How does a protein grip a surface where greasy side chains sit beside acidic ones? Covering the first kind sheds water profitably, while covering the second costs energy unless a new partner replaces that water. One face of a DUF1508 domain-containing protein from Larkinella poses this problem, and the binder here is a nanobody. The structures are computed rather than measured, and so is every verdict on binding, which rests on a prediction of the interface.

The target sequence: MYFIIEEAKSPSHYQVRLMTEKHQPLMNSELLSSKDACHRCIRMVKRAAAHTDNFIRWDIDKHCFNLHYGDDSQMIGAIKYKSAADRDEAINTSRLAIIEAPVEDYTTSMRQAA

The starting nanobody: EVKLVESGGGLVQPGGSLRLSCAASGSIPPLARMGWYRQTPGKQRDLVADINLVGRTNYGDSVKGRFTISRDNTKNTVYLQMNSLKPEDTAVYYCYGKASREVQYWGQGTQVTVSS

In silico complex, binder last:
Amino acid sequence: MYFIIEEAKSPSHYQVRLMTEKHQPLMNSELLSSKDACHRCIRMVKRAAAHTDNFIRWDIDKHCFNLHYGDDSQMIGAIKYKSAADRDEAINTSRLAIIEAPVEDYTTSMRQAA
Amino acid sequence: EVKLVESGGGLVQPGGSLRLSCAASGSIPPLARMGWYRQTPGKQRDLVADINLVGRTNYGDSVKGRFTISRDNTKNTVYLQMNSLKPEDTAVYYCYGKASREVQYWGQGTQVTVSS
Repeated sequence: MYFIIEEAKSPSHYQVRLMTEKHQPLMNSELLSSKDACHRCIRMVKRAAAHTDNFIRWDIDKHCFNLHYGDDSQMIGAIKYKSAADRDEAINTSRLAIIEAPVEDYTTSMRQAA
Repeated sequence: EVKLVESGGGLVQPGGSLRLSCAASGSIPPLARMGWYRQTPGKQRDLVADINLVGRTNYGDSVKGRFTISRDNTKNTVYLQMNSLKPEDTAVYYCYGKASREVQYWGQGTQVTVSS
């Protein structure tokens, strides 16, 4: 499990994605105004993941979860689970992995520097 | 398209009660914060109450102890229980929902009138 920072489709905006080991988005941030905001987002997300009450379940059509990490901020779940049990197991395994997840910067300035 | 739909407004006598509801339309995740503002003609919108995903609330000073906000994340719906209503509570009540710091939505408003 790893975080990525990338440029959003909206100009001058960035997004944080939390990726599975299979390179699928698990959760996505809101649009963020700077790379510094992305790094703050990741720090807050890692802190929030320590508390199960911050995982917000929702069940529209499929079973999903979000991670509340600030008063008005959440990571939005991108995976739709077939059962509530599968979603709840994903919460449990994600909690343990998020704290240790490394960060990869995929922004244009980093791609050009490489 | 996200739409906020208010219901439950109307005419009530002083000391009475009303319950407002507001639902976010569509198959969208729970909004990060939902709440209510109110407006009388010629004045700015004032915060009545709001609530985030984990139940943390804010209330306007004039409604503390009389109004209670709650939400159901599974329905993406916010409720405002208004007790001990006063003529000063007469206003258009606007639902708002905050998807992110930069993305928010407003309802069309519902009239609440407190009059004998």

Numbering runs sequentially along each chain and follows no antibody scheme. At the start, the nanobody's first binding loop, CDR1, lays Pro29 and Pro30 against a patch formed by the target's Ile56, Trp58 and Ile76. CDR2 reaches the target's His68 and Asp71, and CDR3 its Glu30 and Asp72. Every change is made in the nanobody, and each trial is compared with the working design, the best so far.

What do L53V in CDR2 and R101H in CDR3 do together? The pair is computed to be favorable and enters the working design. The smaller valine touches the same target residues as leucine: Ile56, His68 and Gln74. Histidine keeps arginine's backbone hydrogen bond to the target's Glu30 and adds another bond to that residue. The extra bond may help, but neither change is tested alone.

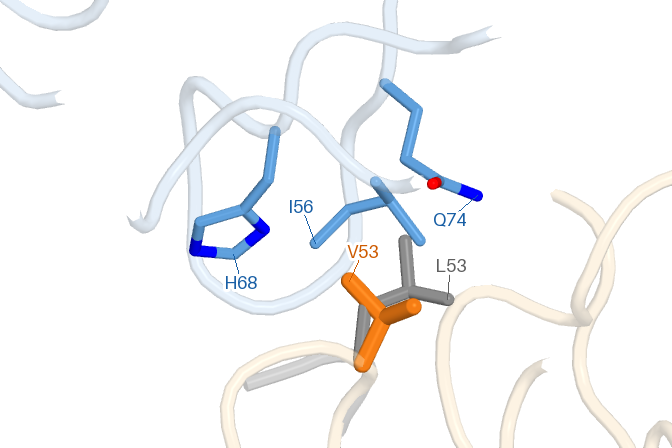
L53V beside the target's Ile56, His68 and Gln74, with the old side chain gray, the new one orange and target residues blue. The close-ups each come from a single predicted structure, whose polar contacts are dashed; the text follows the consensus of the predictions, so the two can differ.

Does G26S, in CDR1, matter? The prediction is essentially unchanged, and glycine stays. It only grazes the target's Ile60, and serine makes no lasting contact, suggesting that this position lies outside the useful interface.

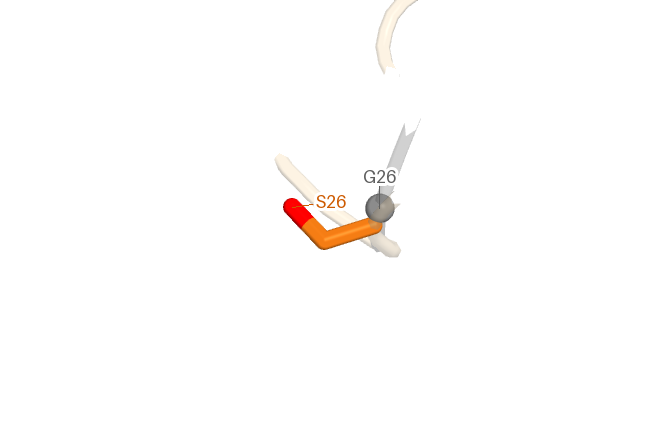
G26S, with no target residue close enough to be drawn.

How do I28L and A32G in CDR1 fare with S100K in CDR3? They come out behind in the prediction. Position 28 remains peripheral, while glycine gives up alanine's contact with the target's Asp72. Lysine might seem a natural partner for the target's Glu30, yet it hardly reaches it, and the nanobody's His101 loses both bonds there. Any of these losses could contribute.

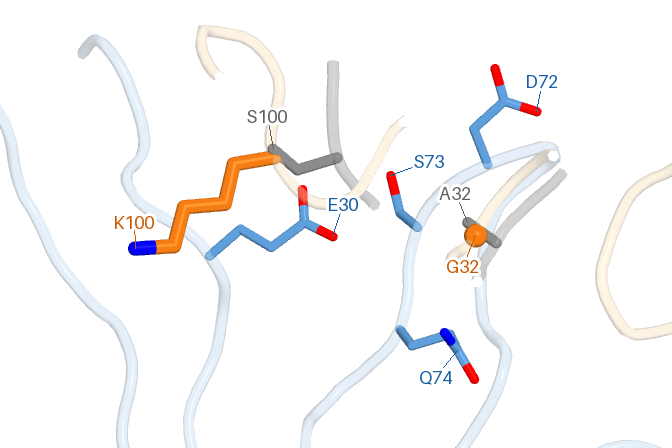
A32G and S100K with the target's Glu30, Asp72, Ser73 and Gln74.

What if CDR2 takes V53H, V54Q and R56K at once? The set is predicted to be severely damaging, and no reliable binding arrangement emerges. Previously, both valines rested against the target's His68, and arginine formed a salt bridge with its Asp71. Replacing two compact hydrophobic groups with larger polar ones may be the trouble, though there are no trustworthy new contacts to check.

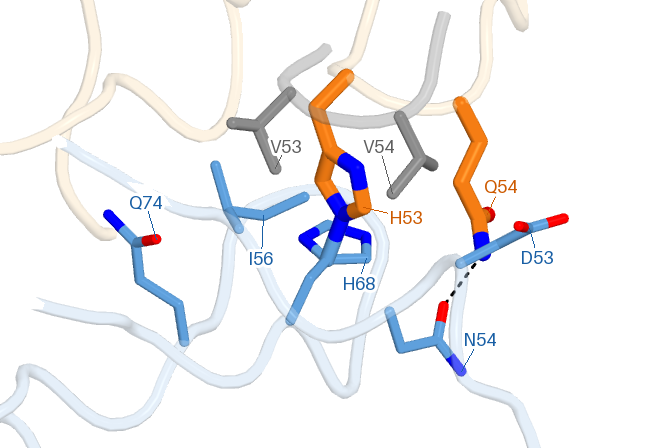
V53H and V54Q with the target's Asp53, Asn54, Ile56, His68 and Gln74.

What comes of P29K in CDR1? It is computed to be strongly unfavorable. Lysine touches the target's Trp58 and Ile76 just as proline does, so the contacts alone do not explain the drop. A flexible, charged chain may be a poor substitute for a rigid ring on this hydrophobic patch.

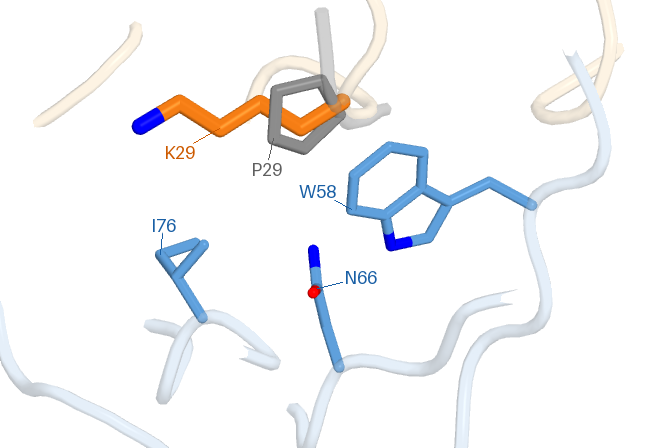
P29K with the target's Trp58, Asn66 and Ile76.

How does R33T, also in CDR1, compare? It falls behind in the prediction. Arginine makes a salt bridge with the target's Asp72, whereas threonine offers hydrogen bonds to Asp72 and the backbone of Asp71. The nanobody's Asn52 also loses its bond to that backbone. Neutral bonds apparently cannot replace a positive charge beside two acids.

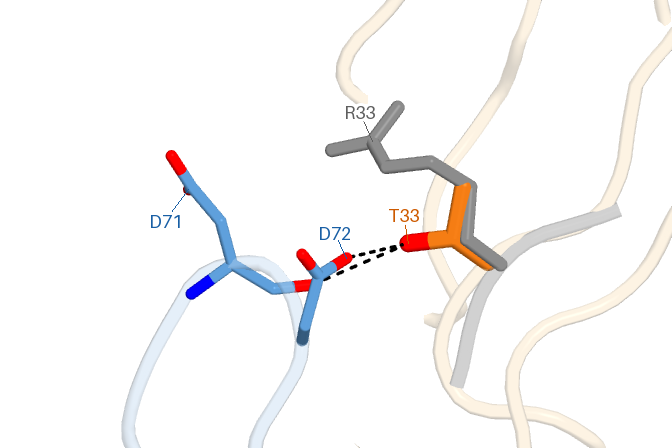
R33T with the target's Asp71 and Asp72.

What happens with S100N and E102N in CDR3? They are predicted to be tolerated, without a gain, and the working design stays as it is. Asn100 rests against the target's Glu30 as serine does. Position 102 trades a glancing contact with the target's His13 for equally faint ones with Glu30 and Leu31.

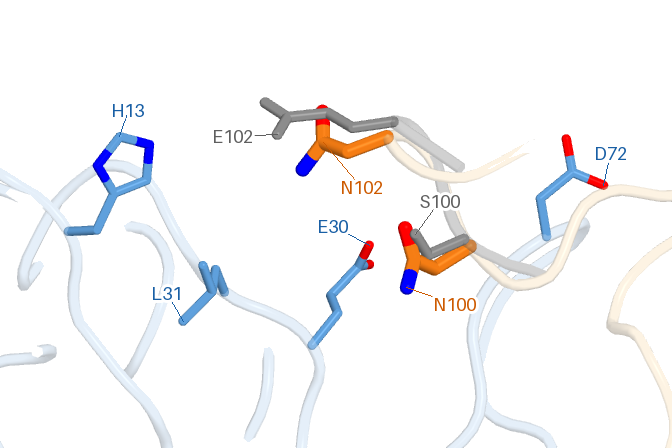
S100N and E102N with the target's His13, Glu30, Leu31 and Asp72.

Where do S27H, L31N and R33N leave CDR1? The variant comes out far behind in the prediction, with no dependable placement on the target. Of the replaced residues, Ser27 and Leu31 only brush the target, while Arg33 supplies the salt bridge to its Asp72. Losing that charge is a plausible factor, but the other changes could also disturb the loop.

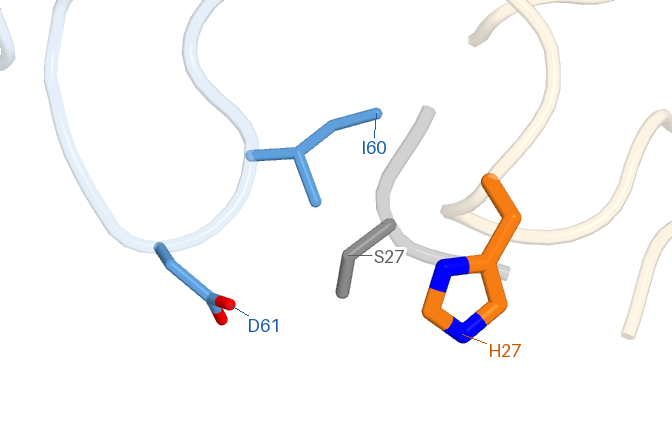
S27H with the target's Ile60 and Asp61, the variant laid onto the earlier design's pose.

What about V53L and V54L in CDR2, with H101V in CDR3? This combination is computed to be highly unfavorable. The leucines reach the same target residues as the valines they replace. Val101 keeps the backbone bond to the target's Glu30 but cannot make histidine's additional one, and the nanobody's Asn52 lets go of the target's Asp71 backbone. Lost bonds or extra bulk could be responsible.

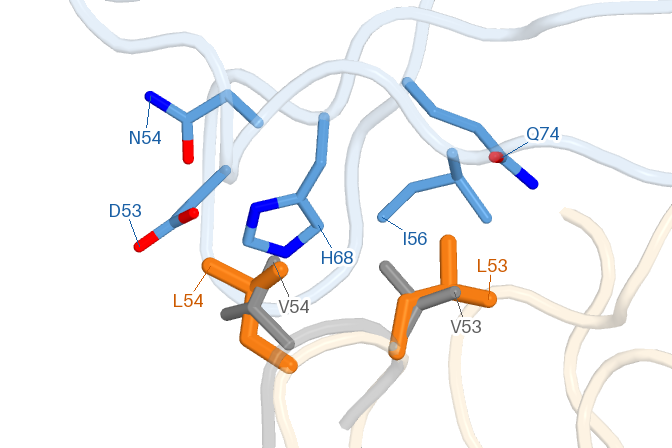
V53L and V54L with the target's Asp53, Asn54, Ile56, His68 and Gln74.

What does V53S do alone? It is predicted to be damaging. Serine gains a hydrogen bond to the target's His68 but gives up valine's snug fit against Ile56, His68 and Gln74. Hydrophobic contact seems to be worth more here than one polar bond.

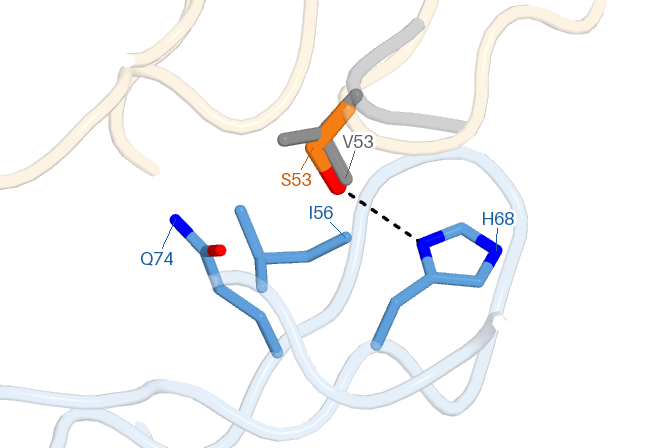
V53S with the target's Ile56, His68 and Gln74.

And R56Y, further along CDR2? The change is computed to be unfavorable. Arginine's salt bridge to the target's Asp71 disappears, tyrosine finds no stable contact, and the nanobody's Asn52 again loses its bond to the Asp71 backbone. Leaving that acid without a positive partner is the likely cost.

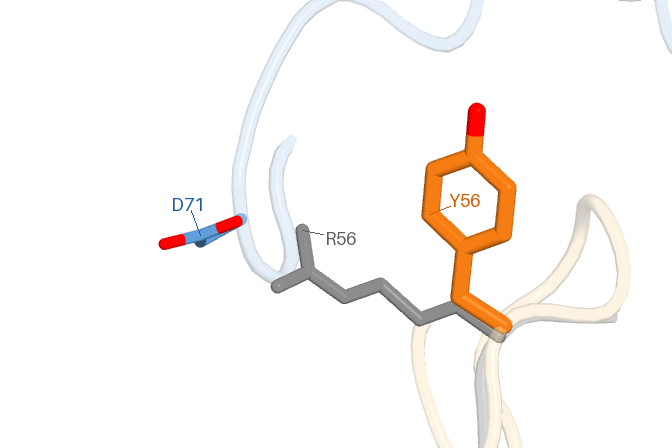
R56Y with the target's Asp71.

How do S27N and A32V play out in CDR1? They come out about level in the prediction and are not kept. Asn27 settles against the target's Ile60, which serine only skims, and Val32 extends alanine's contact with the target's Asp72 to Ser73 and Gln74. Meanwhile, the nanobody's Val53 loses touch with Gln74. Touching more of the target brings no net benefit here.

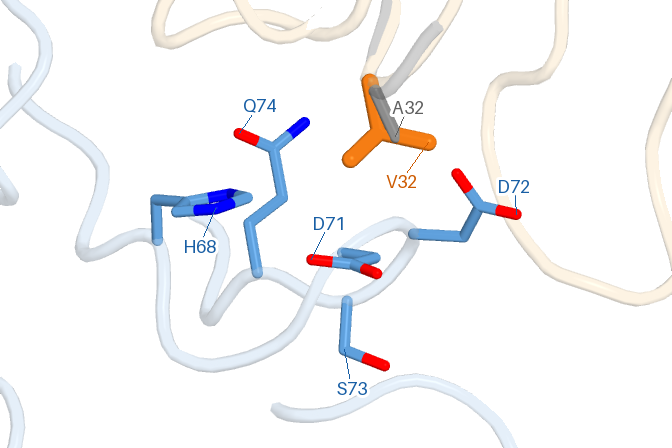
A32V with the target's His68, Asp71, Asp72, Ser73 and Gln74.

What follows from I28T, N52P and S100D, one in each loop? Together they are predicted to be damaging. Position 28 stays marginal, but proline cannot donate asparagine's hydrogen bond to the target's Asp71 backbone, and Asp100 puts a negative charge near the target's Glu30. The nanobody also loses Arg56's salt bridge and His101's backbone bond to Glu30. New contacts elsewhere apparently fail to compensate.

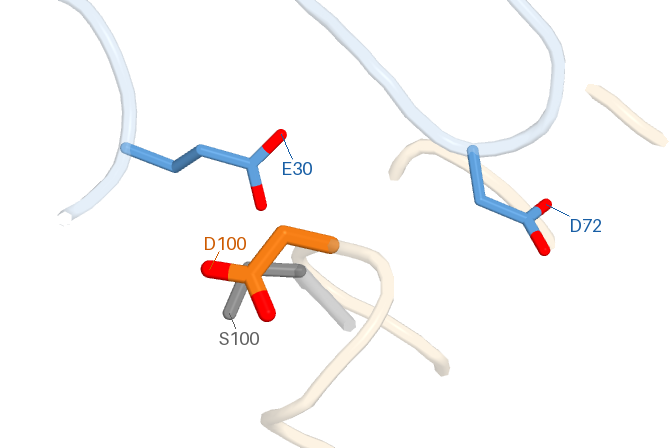
S100D with the target's Glu30 and Asp72.

What if P29Y joins S100N and E102N? The trio is predicted to be advantageous, and all three enter the working design. Tyrosine takes proline's place against the target's Trp58 and Ile76, Asn100 stays against its Glu30, and Asn102 now bonds to the backbone of its Leu31. Since the two asparagines made no difference by themselves, tyrosine appears to tip the balance, at least in their company. Its broad ring may suit the tryptophan surface.

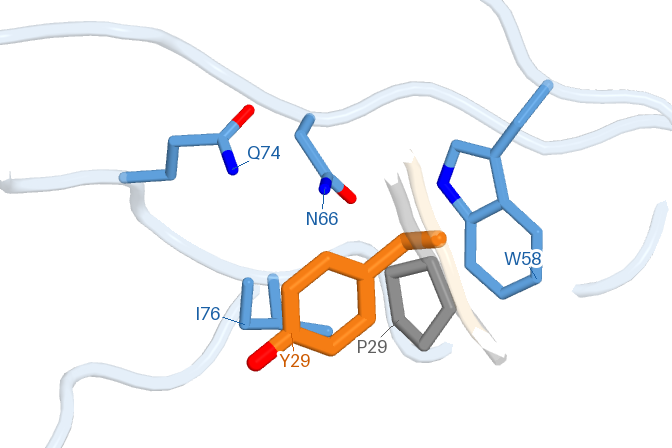
P29Y with the target's Trp58, Asn66, Gln74 and Ile76.

Where does Y29M take that position? It lands far behind in the prediction. Methionine still touches the target's Trp58 and Ile76, though the nanobody's Arg33 sits less closely against the target's Asp72. Being hydrophobic is apparently not enough: proline and tyrosine both offer rigid rings, whereas lysine and methionine are flexible chains.

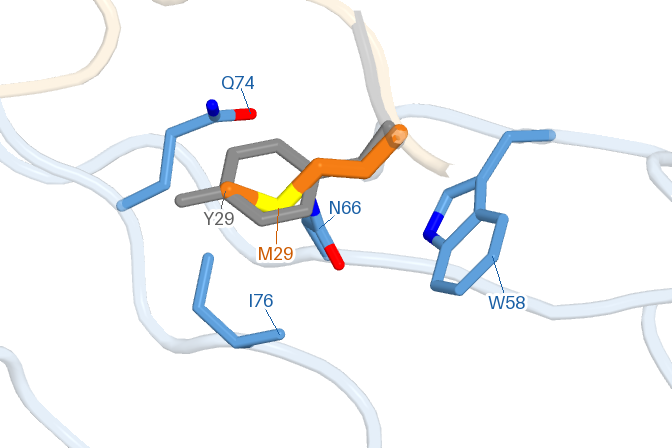
Y29M with the target's Trp58, Asn66, Gln74 and Ile76.

What does A32V do by itself on this background? It is computed to be neutral, so alanine stays. Valine again adds the target's Ser73 and Gln74 to the Asp72 contact. The nanobody's His101 gains a bond to Ser73 while its Asn52 loses one to the target's Asp71 backbone, perhaps an even trade.

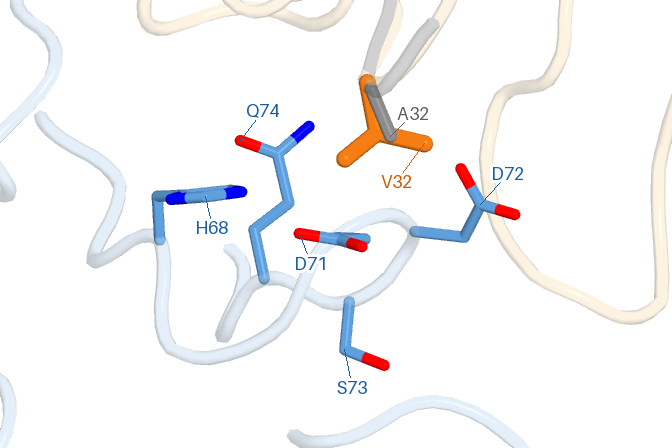
A32V with the target's His68, Asp71, Asp72, Ser73 and Gln74.

How do N52Y and R56D in CDR2 fare alongside N102L in CDR3? The prediction puts them behind. Tyrosine leans on the target's Asp71 without asparagine's hydrogen bond, aspartate abandons arginine's salt bridge to the same acid, and leucine drops the bond to the target's Leu31 backbone. Each removes a polar link, so the cost may be shared.

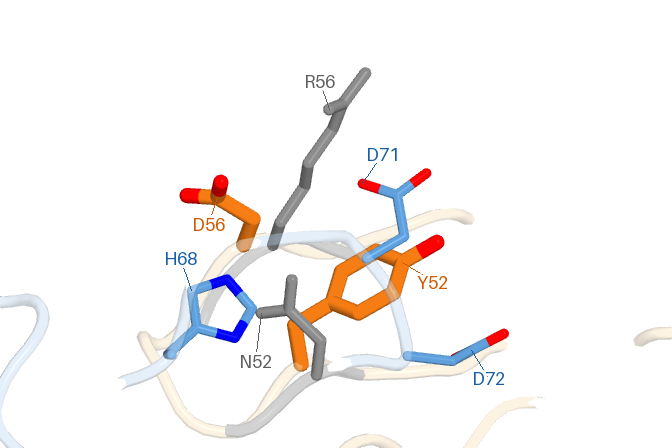
N52Y and R56D with the target's His68, Asp71 and Asp72.

What is the effect of R33K in CDR1? It is computed to be favorable and joins the working design. Lysine still lies against the target's Asp72 but moves the salt bridge to Asp71, which also gains a bond from the nanobody's Asn52. The nanobody's Tyr29 and Ala32 now reach the target's Gln74, although Arg56 loses its salt bridge and His101 one bond to the target's Glu30. Keeping the charge on a slimmer side chain may let the loops settle better.

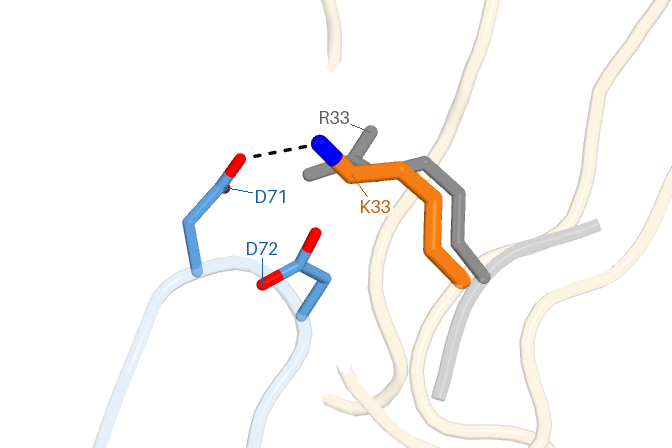
R33K with the target's Asp71 and Asp72.

The best design overall carries P29Y, R33K, L53V, S100N, R101H and E102N. It comes out far ahead of the start in the prediction, with a confidently modelled interface.

The final sequence: EVKLVESGGGLVQPGGSLRLSCAASGSIYPLAKMGWYRQTPGKQRDLVADINVVGRTNYGDSVKGRFTISRDNTKNTVYLQMNSLKPEDTAVYYCYGKANHNVQYWGQGTQVTVSS

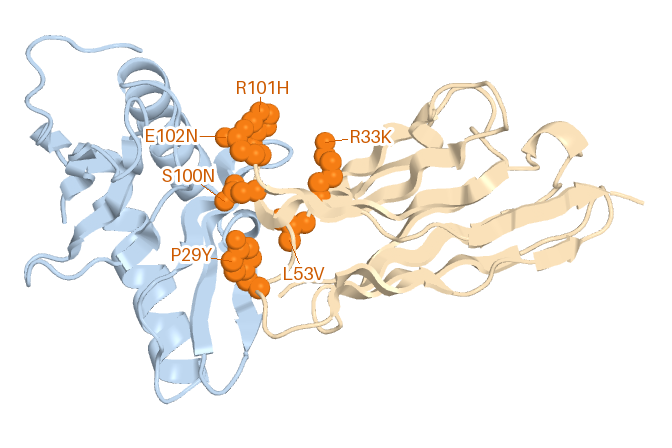
The whole final complex, with the target pale blue, the nanobody pale orange and side chains that differ from the start as orange spheres.

So what does this target want? On its hydrophobic patch, the predictions favor a ring at nanobody position 29, with tyrosine covering the target's Trp58 and Ile76 and the nanobody's Pro30 alongside. Compact hydrophobic residues at 53 and 54 suit the target's Ile56 and His68. Position 32 accepts alanine or valine.

Around the acids, the predictions favor positive charges and hydrogen bond donors. The nanobody's Lys33 and Asn52 serve the target's Asp71, and its Lys98, never varied, pairs with Asp72. Arg56 is worth keeping on the evidence, although Lys33 eventually takes over its salt bridge. In CDR3, Asn100, His101 and Asn102 form a polar network with the target's Glu30, Asp72 and Gln74, though none was tested alone.

The predictions argue against flexible chains at nanobody position 29, polar residues at 53 and loss of the positive charge at 33. Less certainly, since these changes came in groups, they also discourage a charge at 100 and removal of the hydrogen bond donor at 52.